Scientist: The target is a GNAT-family acetyltransferase from Anaerofustis stercorihominis, and the binder is a small protein of 76 residues.
Target sequence: MEIVKADINDFEIVKNITHDTIREVYPRYYSKGAVDFFLSHHSVNNIKEDLHNNRVYLIKENDEYIATVTINDNAINRFFVLPHFQGMGYGSRILDIIEKKILDKFETVSIDASFPAVSLYLKREYKYTSYHKLKTDNGDYLCYSEMELERS
Starting binder sequence, our first template: QDEITITVTGDNANLAVLFDLSTTDEYKAEVKTKDGTEEKTLTAKELADYILNGGYVILYVEQEEDSVTYVLRKRQ

Computed backbone of the complex, before any changes:
């Protein structure tokens, strides 16, 4: 497993990992309206902005990109592991590295957790800082938790 | 009406109950449907199975001091 910095030439790979994972995983937890809103939130422009600011990483295993993560100061954003590679410990291994990197400079690690991700962060001793319930245009709710890990 | 609610009560009943599948703790759950209210005793795994394998999506969740309420709708 290798973590590499992404640049603008990797845009399609980052977008596909993000959108494919949302499309496959989120419908089990969320209504269609909420899933569509998550996809629009991870827009082309937002991904390109993070790439231009050198915030984006790709995870490579056996010549295949399997995950992406965006790091902005103490925040872990847009962290996705492709569904085929979930449940194999990659998420935890990536977080071990990224949390150590952040906590060398900051007192906390911050994350926005959708429902399928909450248990991973709870097992890593993240604590809730707030809960958000956002009404979408079609009347459905998008829900997520802000969570935080403190330096030991 | 297509919405149902499940309210989980007890010590440590919070937003995490549905998502902490490692615990064997049992929770008192009140299931409200259009047909009435049913009380059950469920583990977190049984609650998750009821919701996710029962064909529901989570519309939203509300946390109170010693209870958490899941507002659900059948997946379309």
């Amino acid at each position: 497993m290798e973590i590499v910095k992404a640049d603008i030439n990797d845009f399609e790979i980052v977008k596909n990992i993000t959108h494919d994972t949302i499309r496959e995983v989120y419908p089990r937890y969320y209504s269609k309206g909420a899933v569509d809103f998550f996809l629009s939130h991870h827009s082309v422009n937002n991904i390109k902005e993070d790439l231009h600011n050198n915030r984006v990483y790709l995870i490579k295993e056996n010549d295949e990109y399997i995950a992406t993560v965006t790091i902005n100061d103490n925040a872990i954003n847009r962290f996705f592991v492709l569904p085929h590679f979930q449940g194999m410990g990659y998420g935890s291994r990536i977080l071990d590295i990224i949390e150590k990197k952040i906590l060398d400079k900051f007192e906390t690690v911050s994350i926005d957790a959708s429902f399928p991700a909450v248990s991973l962060y709870l097992k890593r001793e993240y604590k809730y800082t707030s809960y958000h319930k956002l009404k979408t245009d079609n009347g459905d709710y998008l829900c997520y938790s802000e969570m935080e890990l403190e330096r030991s | 009406q297509d919405e149902i609610t499940i309210t989980v009560t007890g010590d440590n009943a919070n937003l995490a109950v549905l998502f902490d599948l490692s615990t064997t703790d049992e929770y008192k759950a009140e299931v409200k449907t259009k047909d009435g209210t049913e009380e059950k005793t469920l583990t977190a795994k049984e609650l998750a199975d009821y919701i996710l394998n029962g064909g529901y999506v989570i519309l939203y969740v509300e946390q109170e001091e010693d209870s958490v309420t899941y507002v659900l709708r059948k997946r379309q």
The structures and the binding effects we discuss are all computed; plausible as they may be, none has been measured.

Scientist: Start with the binder's loop residue 75. Verdict on Arg75Lys?

Colleague: Neutral, by prediction. In the template, the Arg75 side chain hydrogen-bonds to the backbone of the target's Pro27 and Arg28, in a helix. In the modelled variant, Lys75 no longer makes those bonds but still rests against Arg28. Both side chains are long and positively charged, which may be why the swap costs so little. The template stays as it was.

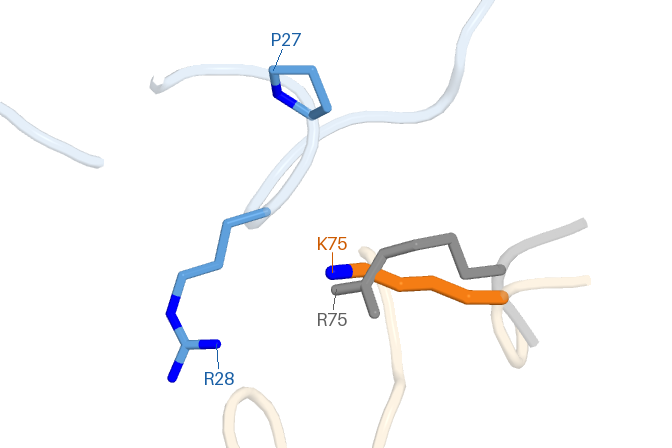
Arg75Lys in close-up, with the old side chain in gray, the new one in orange, and the target's Pro27 and Arg28 in blue. These views use one predicted model apiece and draw its polar contacts as dashes; the text counts only contacts that most of the models share.

Scientist: Next, binder residue 19, also in a loop. Does the Phe19Tyr variant bind the target less well than the template?

Colleague: Yes, it is predicted to bind less well. Phe19 nestles against Phe115 and Val118, two greasy residues on a target helix. The model doesn't settle on a position for Tyr19, so its new contacts can't be read. Tyrosine is phenylalanine plus a polar hydroxyl, and that group is probably unwelcome in such an oily spot. Phe19 stays in the template.

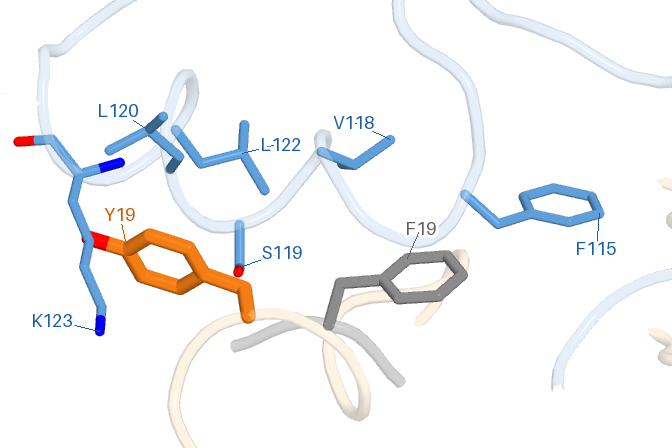
Phe19Tyr, laid onto the earlier design's pose, near the target's Phe115, Val118 and Leu122.

Scientist: Residue 73 is on the binder's last strand. Does Arg73Met reduce binding to the target?

Colleague: Yes, the predictions have it reducing binding. Arg73 forms a salt bridge with Asp140, on a target strand. Methionine is uncharged and can't replace that bridge, which is the likely reason for the loss, although the model is unsure where Met73 sits. The template keeps Arg73.

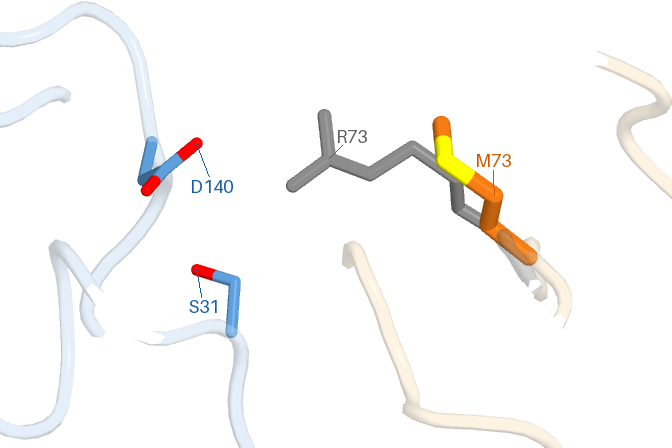
Arg73Met in close-up, with the target's Ser31 and Asp140.

Scientist: Now a residue near the start of the chain, in a loop. True or false: the Asp2Glu variant would outperform the template in binding the target.

Colleague: True, it is predicted to outperform it. The contacts don't say why. Neither Asp2 nor Glu2 holds any steady contact with the target, and the negative charge is the same in both; glutamate is just slightly longer. Asp2Glu is carried forward, so the template now has Glu2.

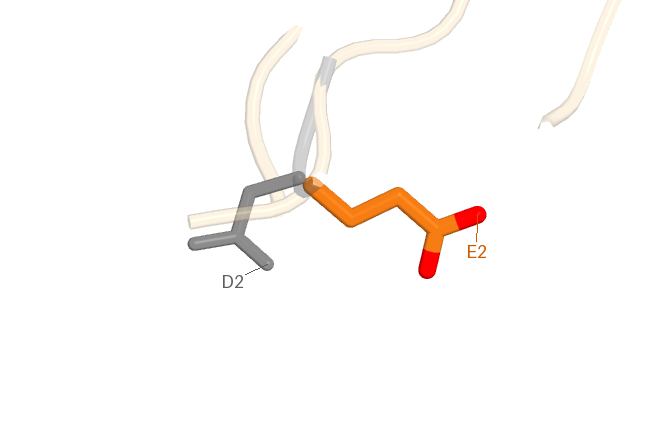
Asp2Glu in close-up; no target residue is close enough to be drawn.

Scientist: Back to the loop around residue 19, with two substitutions at once. Phe19Tyr plus Asp20Ile: keep or toss, binding-wise?

Colleague: Toss; predicted binding worsens by a large margin. In this template Phe19 lies against Tyr29, Phe115 and Val118 of the target, while Asp20 only grazes Leu122. Neither new side chain is placed with confidence. Phe19Tyr also scored as a loss when tried alone, on the previous template, so the tyrosine's hydroxyl may again be part of the problem. What Asp20Ile adds can't be separated out. The template is unchanged.

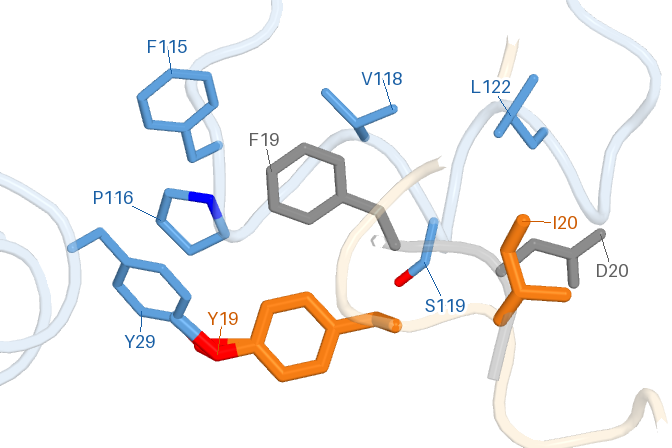
Phe19Tyr with Asp20Ile, near the target's Tyr29, Phe115, Val118 and Leu122.

Scientist: Residue 52 sits on the binder's helix. Would the Leu52Phe variant bind the target less well than the template?

Colleague: Yes, less well, according to the predictions. Leu52 packs against the target's Tyr29. Phe52 keeps that contact and adds one with Arg28, so the design loses ground despite touching more. Perhaps the larger, flat ring suits this spot less well than leucine's compact side chain. Leu52 stays in the template.

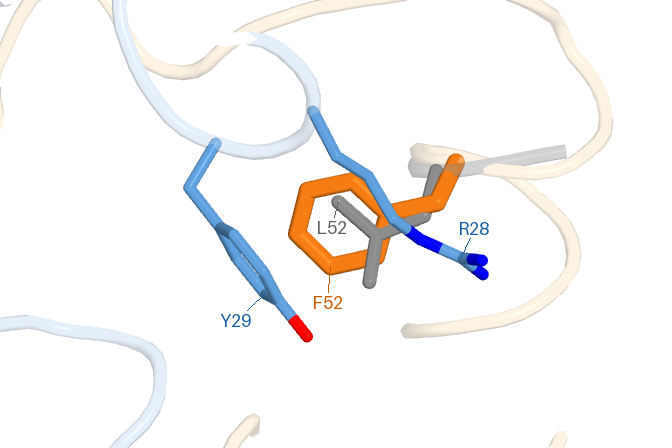
Leu52Phe in close-up, with the target's Arg28 and Tyr29.

Scientist: Two loop positions together now. Verdict on Ala16Arg with Arg75Tyr?

Colleague: Detrimental, and strongly so, by prediction. Ala16 packs on the target's Leu122 and Tyr128, and its backbone hydrogen-bonds to Tyr128. Arg16 keeps only the packing on Tyr128. At the other site, Tyr75 loses the hydrogen bond that Arg75 made to the backbone of Arg28 and finds no steady contact instead. Putting a long, charged side chain beside Leu122 may well hurt, but the two substitutions came together and the blame can't be divided. Neither enters the template.

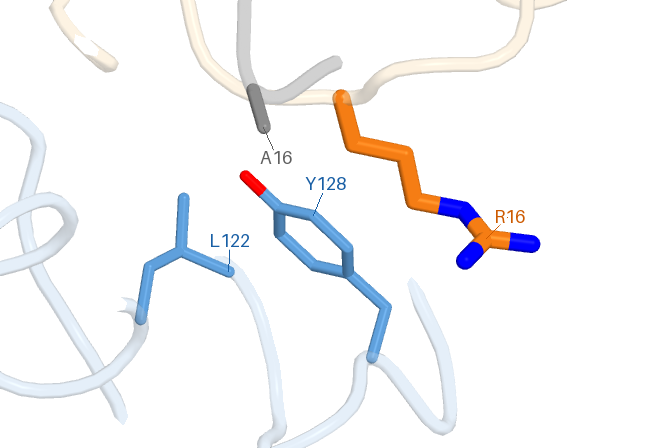
Ala16Arg in close-up, with the target's Leu122 and Tyr128.

Scientist: Residue 56 is on the binder's fourth strand, just ahead of Val57. Does the Tyr56Glu variant bind the target less well than the template?

Colleague: Yes, far less well, as predicted. That's more than the contacts explain. Tyr56 makes only glancing contact with the target's Arg28, and a negative glutamate near a positive arginine might look attractive on paper. The model has no firm placement for Glu56, so there is no new contact to interpret. Tyr56 stays in the template.

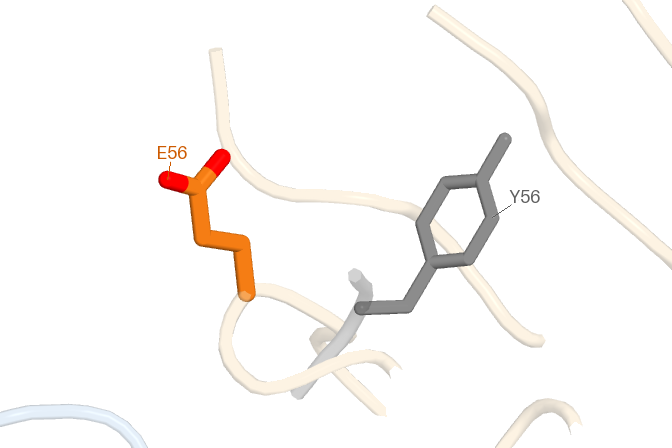
Tyr56Glu, laid onto the earlier design's pose; no target residue is close enough to be drawn.

Scientist: Back to the helix, with a different side chain at 52. Does Leu52Met reduce binding to the target?

Colleague: Yes, the predicted reduction is large. Yet the listed contact is the same before and after: leucine and methionine both pack on the target's Tyr29. Both are also greasy and similar in size, so the contacts leave the drop unexplained. It does suggest that this position is sensitive to side-chain shape, since phenylalanine also lost ground here. The template holds on to Leu52.

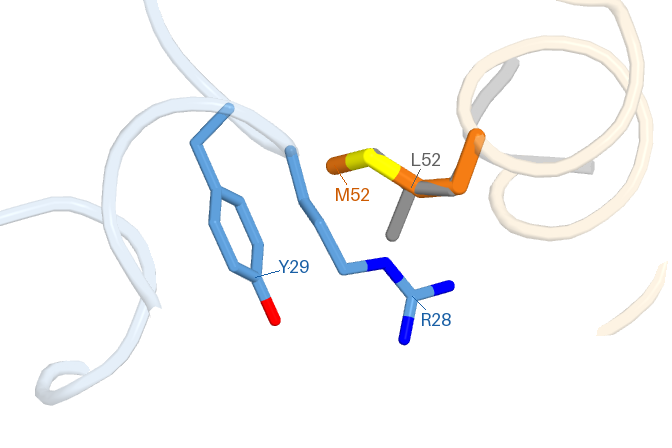
Leu52Met in close-up, with the target's Arg28 and Tyr29.

Scientist: Residue 61 is on the fourth strand, facing the target. True or false: the Val61Phe variant would outperform the template in binding the target.

Colleague: False, it is predicted to underperform. Val61 packs on the target's Phe115, and its backbone hydrogen-bonds to Tyr131. Phe61 keeps both and adds packing on Tyr131. The extra contact doesn't pay off, perhaps because a whole aromatic ring is too bulky for the space. Val61 remains in the template.

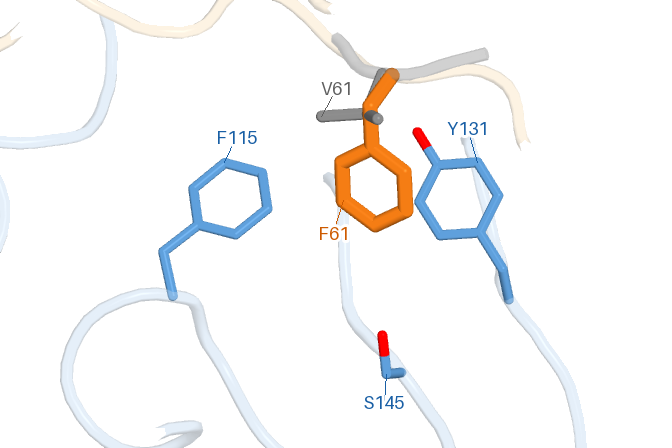
Val61Phe in close-up, with the target's Phe115, Tyr131 and Ser145.

Scientist: Same position, smaller change. Val61Ile: keep or toss, binding-wise?

Colleague: Keep; predicted binding improves. Ile61 still packs on Phe115 and still makes the backbone hydrogen bond to Tyr131. Elsewhere, Ala16 loses its packing on Tyr128, evidently without spoiling the result. Isoleucine is only one carbon larger than valine and just as greasy, so it may fill the space by Phe115 a little better where phenylalanine overfills it. The template now carries Asp2Glu and Val61Ile.

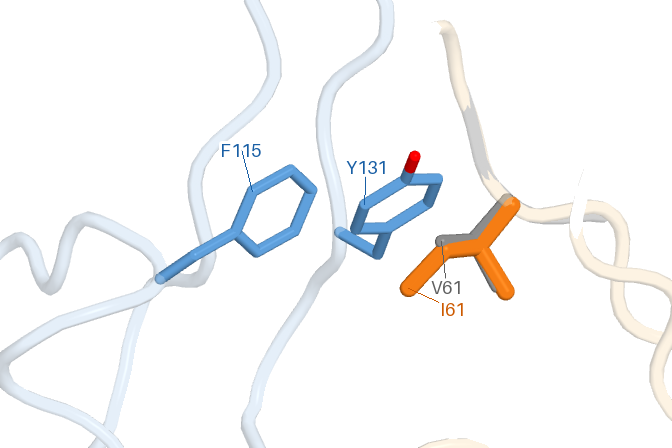
Val61Ile in close-up, with the target's Phe115 and Tyr131.

Scientist: Returning to residue 73, would the Arg73Ser variant bind the target less well than the template?

Colleague: Yes, far less well, by prediction. The template's Arg73 is salt-bridged to the target's Asp140. Serine is short and uncharged, so it can't take over that role, and the model gives it no settled position. Methionine, also uncharged, lost here too. The likely common thread is the missing positive charge opposite Asp140. Arg73 stays.

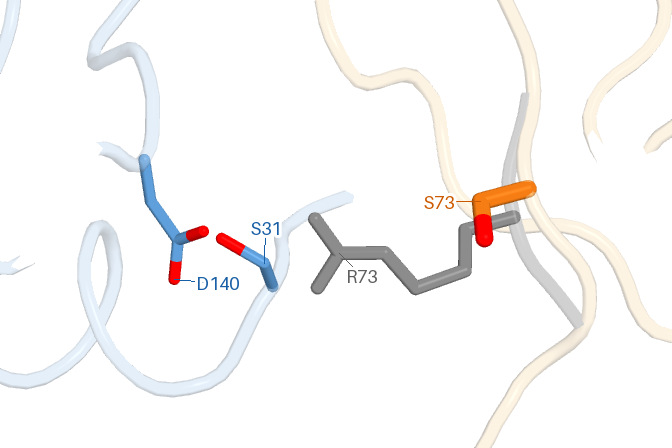
Arg73Ser in close-up, with the target's Ser31 and Asp140.

Scientist: Loop residue 16 again, this time with a greasy side chain. Verdict on Ala16Leu?

Colleague: Neutral, as predicted. Ala16 packs on the target's Leu122; Leu16 does too, and it also reaches Tyr128. Meanwhile the neighbouring Leu15 loses its backbone hydrogen bond to Tyr128. The gain and the loss may roughly cancel. With no predicted advantage, the template keeps Ala16.

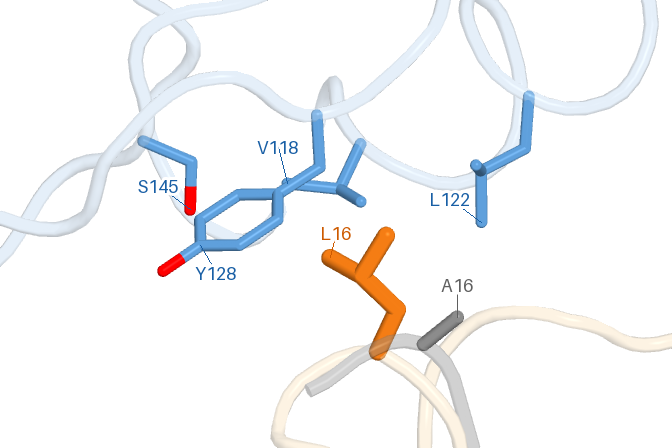
Ala16Leu in close-up, with the target's Val118, Leu122, Tyr128 and Ser145.

Scientist: Now a pair away from the target: residue 42 on the third strand and residue 49 on the helix. Does the Leu42Phe plus Asp49Ser variant bind the target less well than the template?

Colleague: No, it is predicted to bind better. None of the side chains involved, old or new, has a steady contact with the target. The one listed change at the interface is a loss, with Arg75 no longer packing on Arg28. So the contacts don't account for the gain. An effect on the binder's own fold is possible but unproven, and the pair can't be split. Both are carried forward, giving a template with Asp2Glu, Val61Ile, Leu42Phe and Asp49Ser.

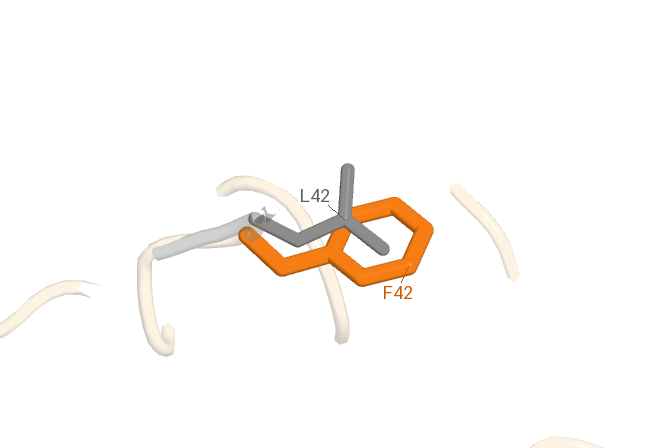
Leu42Phe in close-up; no target residue is close enough to be drawn.

Scientist: Another pair: loop residue 21 and strand residue 73. Does Leu21Glu with Arg73Tyr reduce binding to the target?

Colleague: Yes, the predicted reduction is large. Leu21 only brushes the target's Ser119, and Glu21 has no steady contact. Tyr73 gives up the salt bridge to Asp140 and gains nothing steady. Other contacts go as well: the backbone hydrogen bonds from Leu15 to Tyr128 and from Phe19 to Ser119, and Val57's packing on Ser31. Losing the charge at 73 is a likely contributor, given methionine and serine there, but the share due to Leu21Glu is unknown. The template stands.

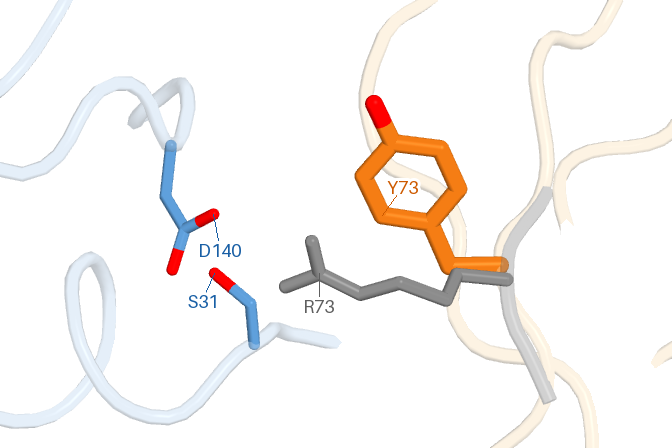
Arg73Tyr in close-up, with the target's Ser31 and Asp140.

Scientist: What about the helix and the fourth strand together? True or false: the Leu52Gly plus Tyr60Ile variant would outperform the template in binding the target.

Colleague: False, it is predicted to underperform badly. Gly52 has no side chain to pack on Tyr29. It gains a backbone-to-backbone hydrogen bond with Arg28, and neighbouring Ile51 moves onto Tyr29. Tyr60 packs on Lys133 and Tyr141, on target strands, whereas Ile60 keeps only Tyr141. Leu15 also loses its backbone hydrogen bond to Tyr128. Less side-chain surface at both sites probably matters, but the design can't say which substitution costs more. Leu52 and Tyr60 both stay.

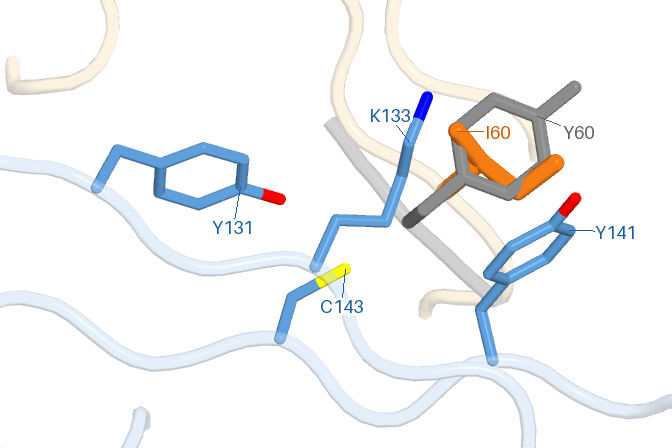
Tyr60Ile in close-up, with the target's Tyr131, Lys133, Tyr141 and Cys143.

Scientist: Residue 16 once more, with the largest side chain so far. Ala16Trp: keep or toss, binding-wise?

Colleague: Toss; predicted binding worsens. The contact changes match those of Ala16Leu: packing on Leu122 is kept, packing on Tyr128 is gained, and Leu15's backbone hydrogen bond to Tyr128 is lost. Leucine broke even, so the contacts alone don't separate the two. Tryptophan's much greater bulk is a reasonable suspect. Ala16 remains in the template.

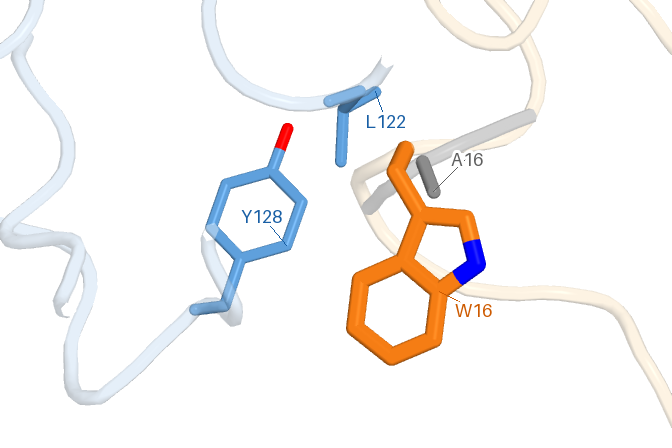
Ala16Trp in close-up, with the target's Leu122 and Tyr128.

Scientist: And a pair in the greasy part of the interface: loop residue 19 and strand residue 57. Would the Phe19Ser plus Val57His variant bind the target less well than the template?

Colleague: Yes, far less well, by prediction. Phe19 packs on Phe115 and Val118, and its backbone hydrogen-bonds to Ser119. Val57 packs on Tyr29, Tyr30 and Ser31. The model places neither Ser19 nor His57 with confidence. Both substitutions put polar side chains where greasy ones were, which probably weakens the packing, though their separate costs are unknown. The template is unchanged.

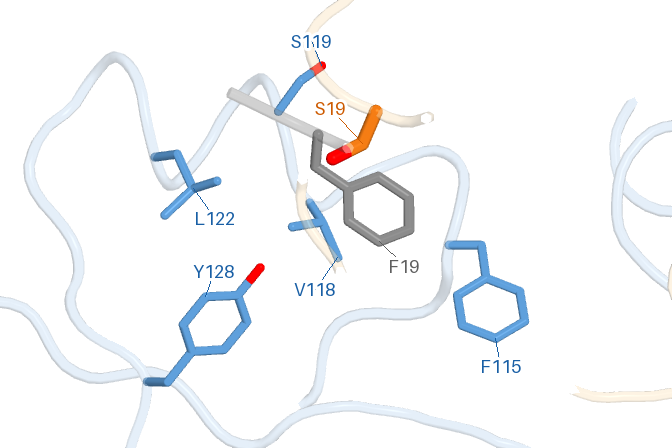
Phe19Ser in close-up, with the target's Phe115, Val118, Ser119, Leu122 and Tyr128.

Scientist: So which design comes out on top?

Colleague: The current template, with Asp2Glu, Val61Ile, Leu42Phe and Asp49Ser. It is predicted to bind far better than the starting design.
Final binder sequence: QEEITITVTGDNANLAVLFDLSTTDEYKAEVKTKDGTEEKTFTAKELASYILNGGYVILYIEQEEDSVTYVLRKRQ

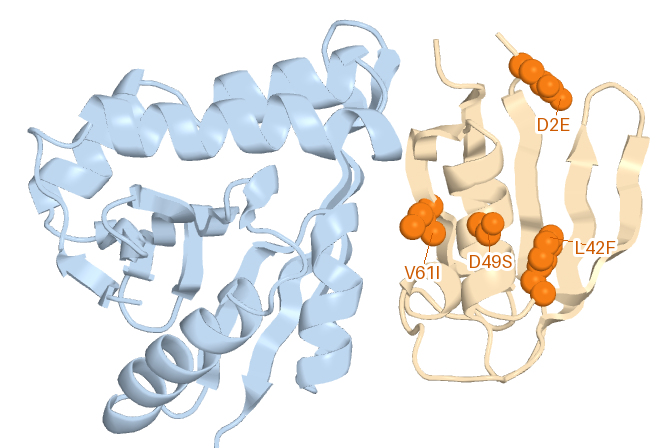
The whole final complex, with the target in pale blue, the binder in pale orange, and the side chains that differ from the start as orange spheres.

Scientist: What does this target want from a binder, then?

Colleague: The predictions favor a greasy centre with well-placed charges around it. At 19, they favor phenylalanine against Phe115 and Val118; tyrosine loses alone, and serine loses in a pair. At 61, a medium-sized greasy residue fits: isoleucine beats valine, and phenylalanine falls short. At 52, leucine against Tyr29 is the safest choice, since phenylalanine and methionine both lose, as does glycine in a pair.

Scientist: And the charged and smaller positions?

Colleague: Keep arginine at 73, facing Asp140. Every replacement tried was uncharged and lost, though tyrosine came with a second change; lysine there is untested. At 75, arginine and lysine come out level. At 16, stay small: alanine and leucine tie, tryptophan loses, and arginine loses in a pair. Keep Tyr56 too, even though its few contacts don't explain why glutamate does so badly.

Scientist: What about the positions never tested alone?

Colleague: Val57 and Tyr60 pack on the target, and changing either came with a heavy predicted loss, but always alongside another substitution. Leu15, Asn53, Ile58 and Glu62 also make contacts in the final model, Glu62 through a salt bridge with Lys133. They were never changed, so their importance is only inferred.

Scientist: And what should a designer avoid?

Colleague: The predictions advise against polar groups in the greasy centre, loss of the charge facing Asp140, and bulk added just to collect contacts. Phenylalanine at 52 and 61 and tryptophan at 16 all gained a contact and still lost ground. Nor should positions away from the interface be ignored: Asp2Glu, and Leu42Phe with Asp49Ser, brought predicted gains without touching the target, for reasons the contacts don't show.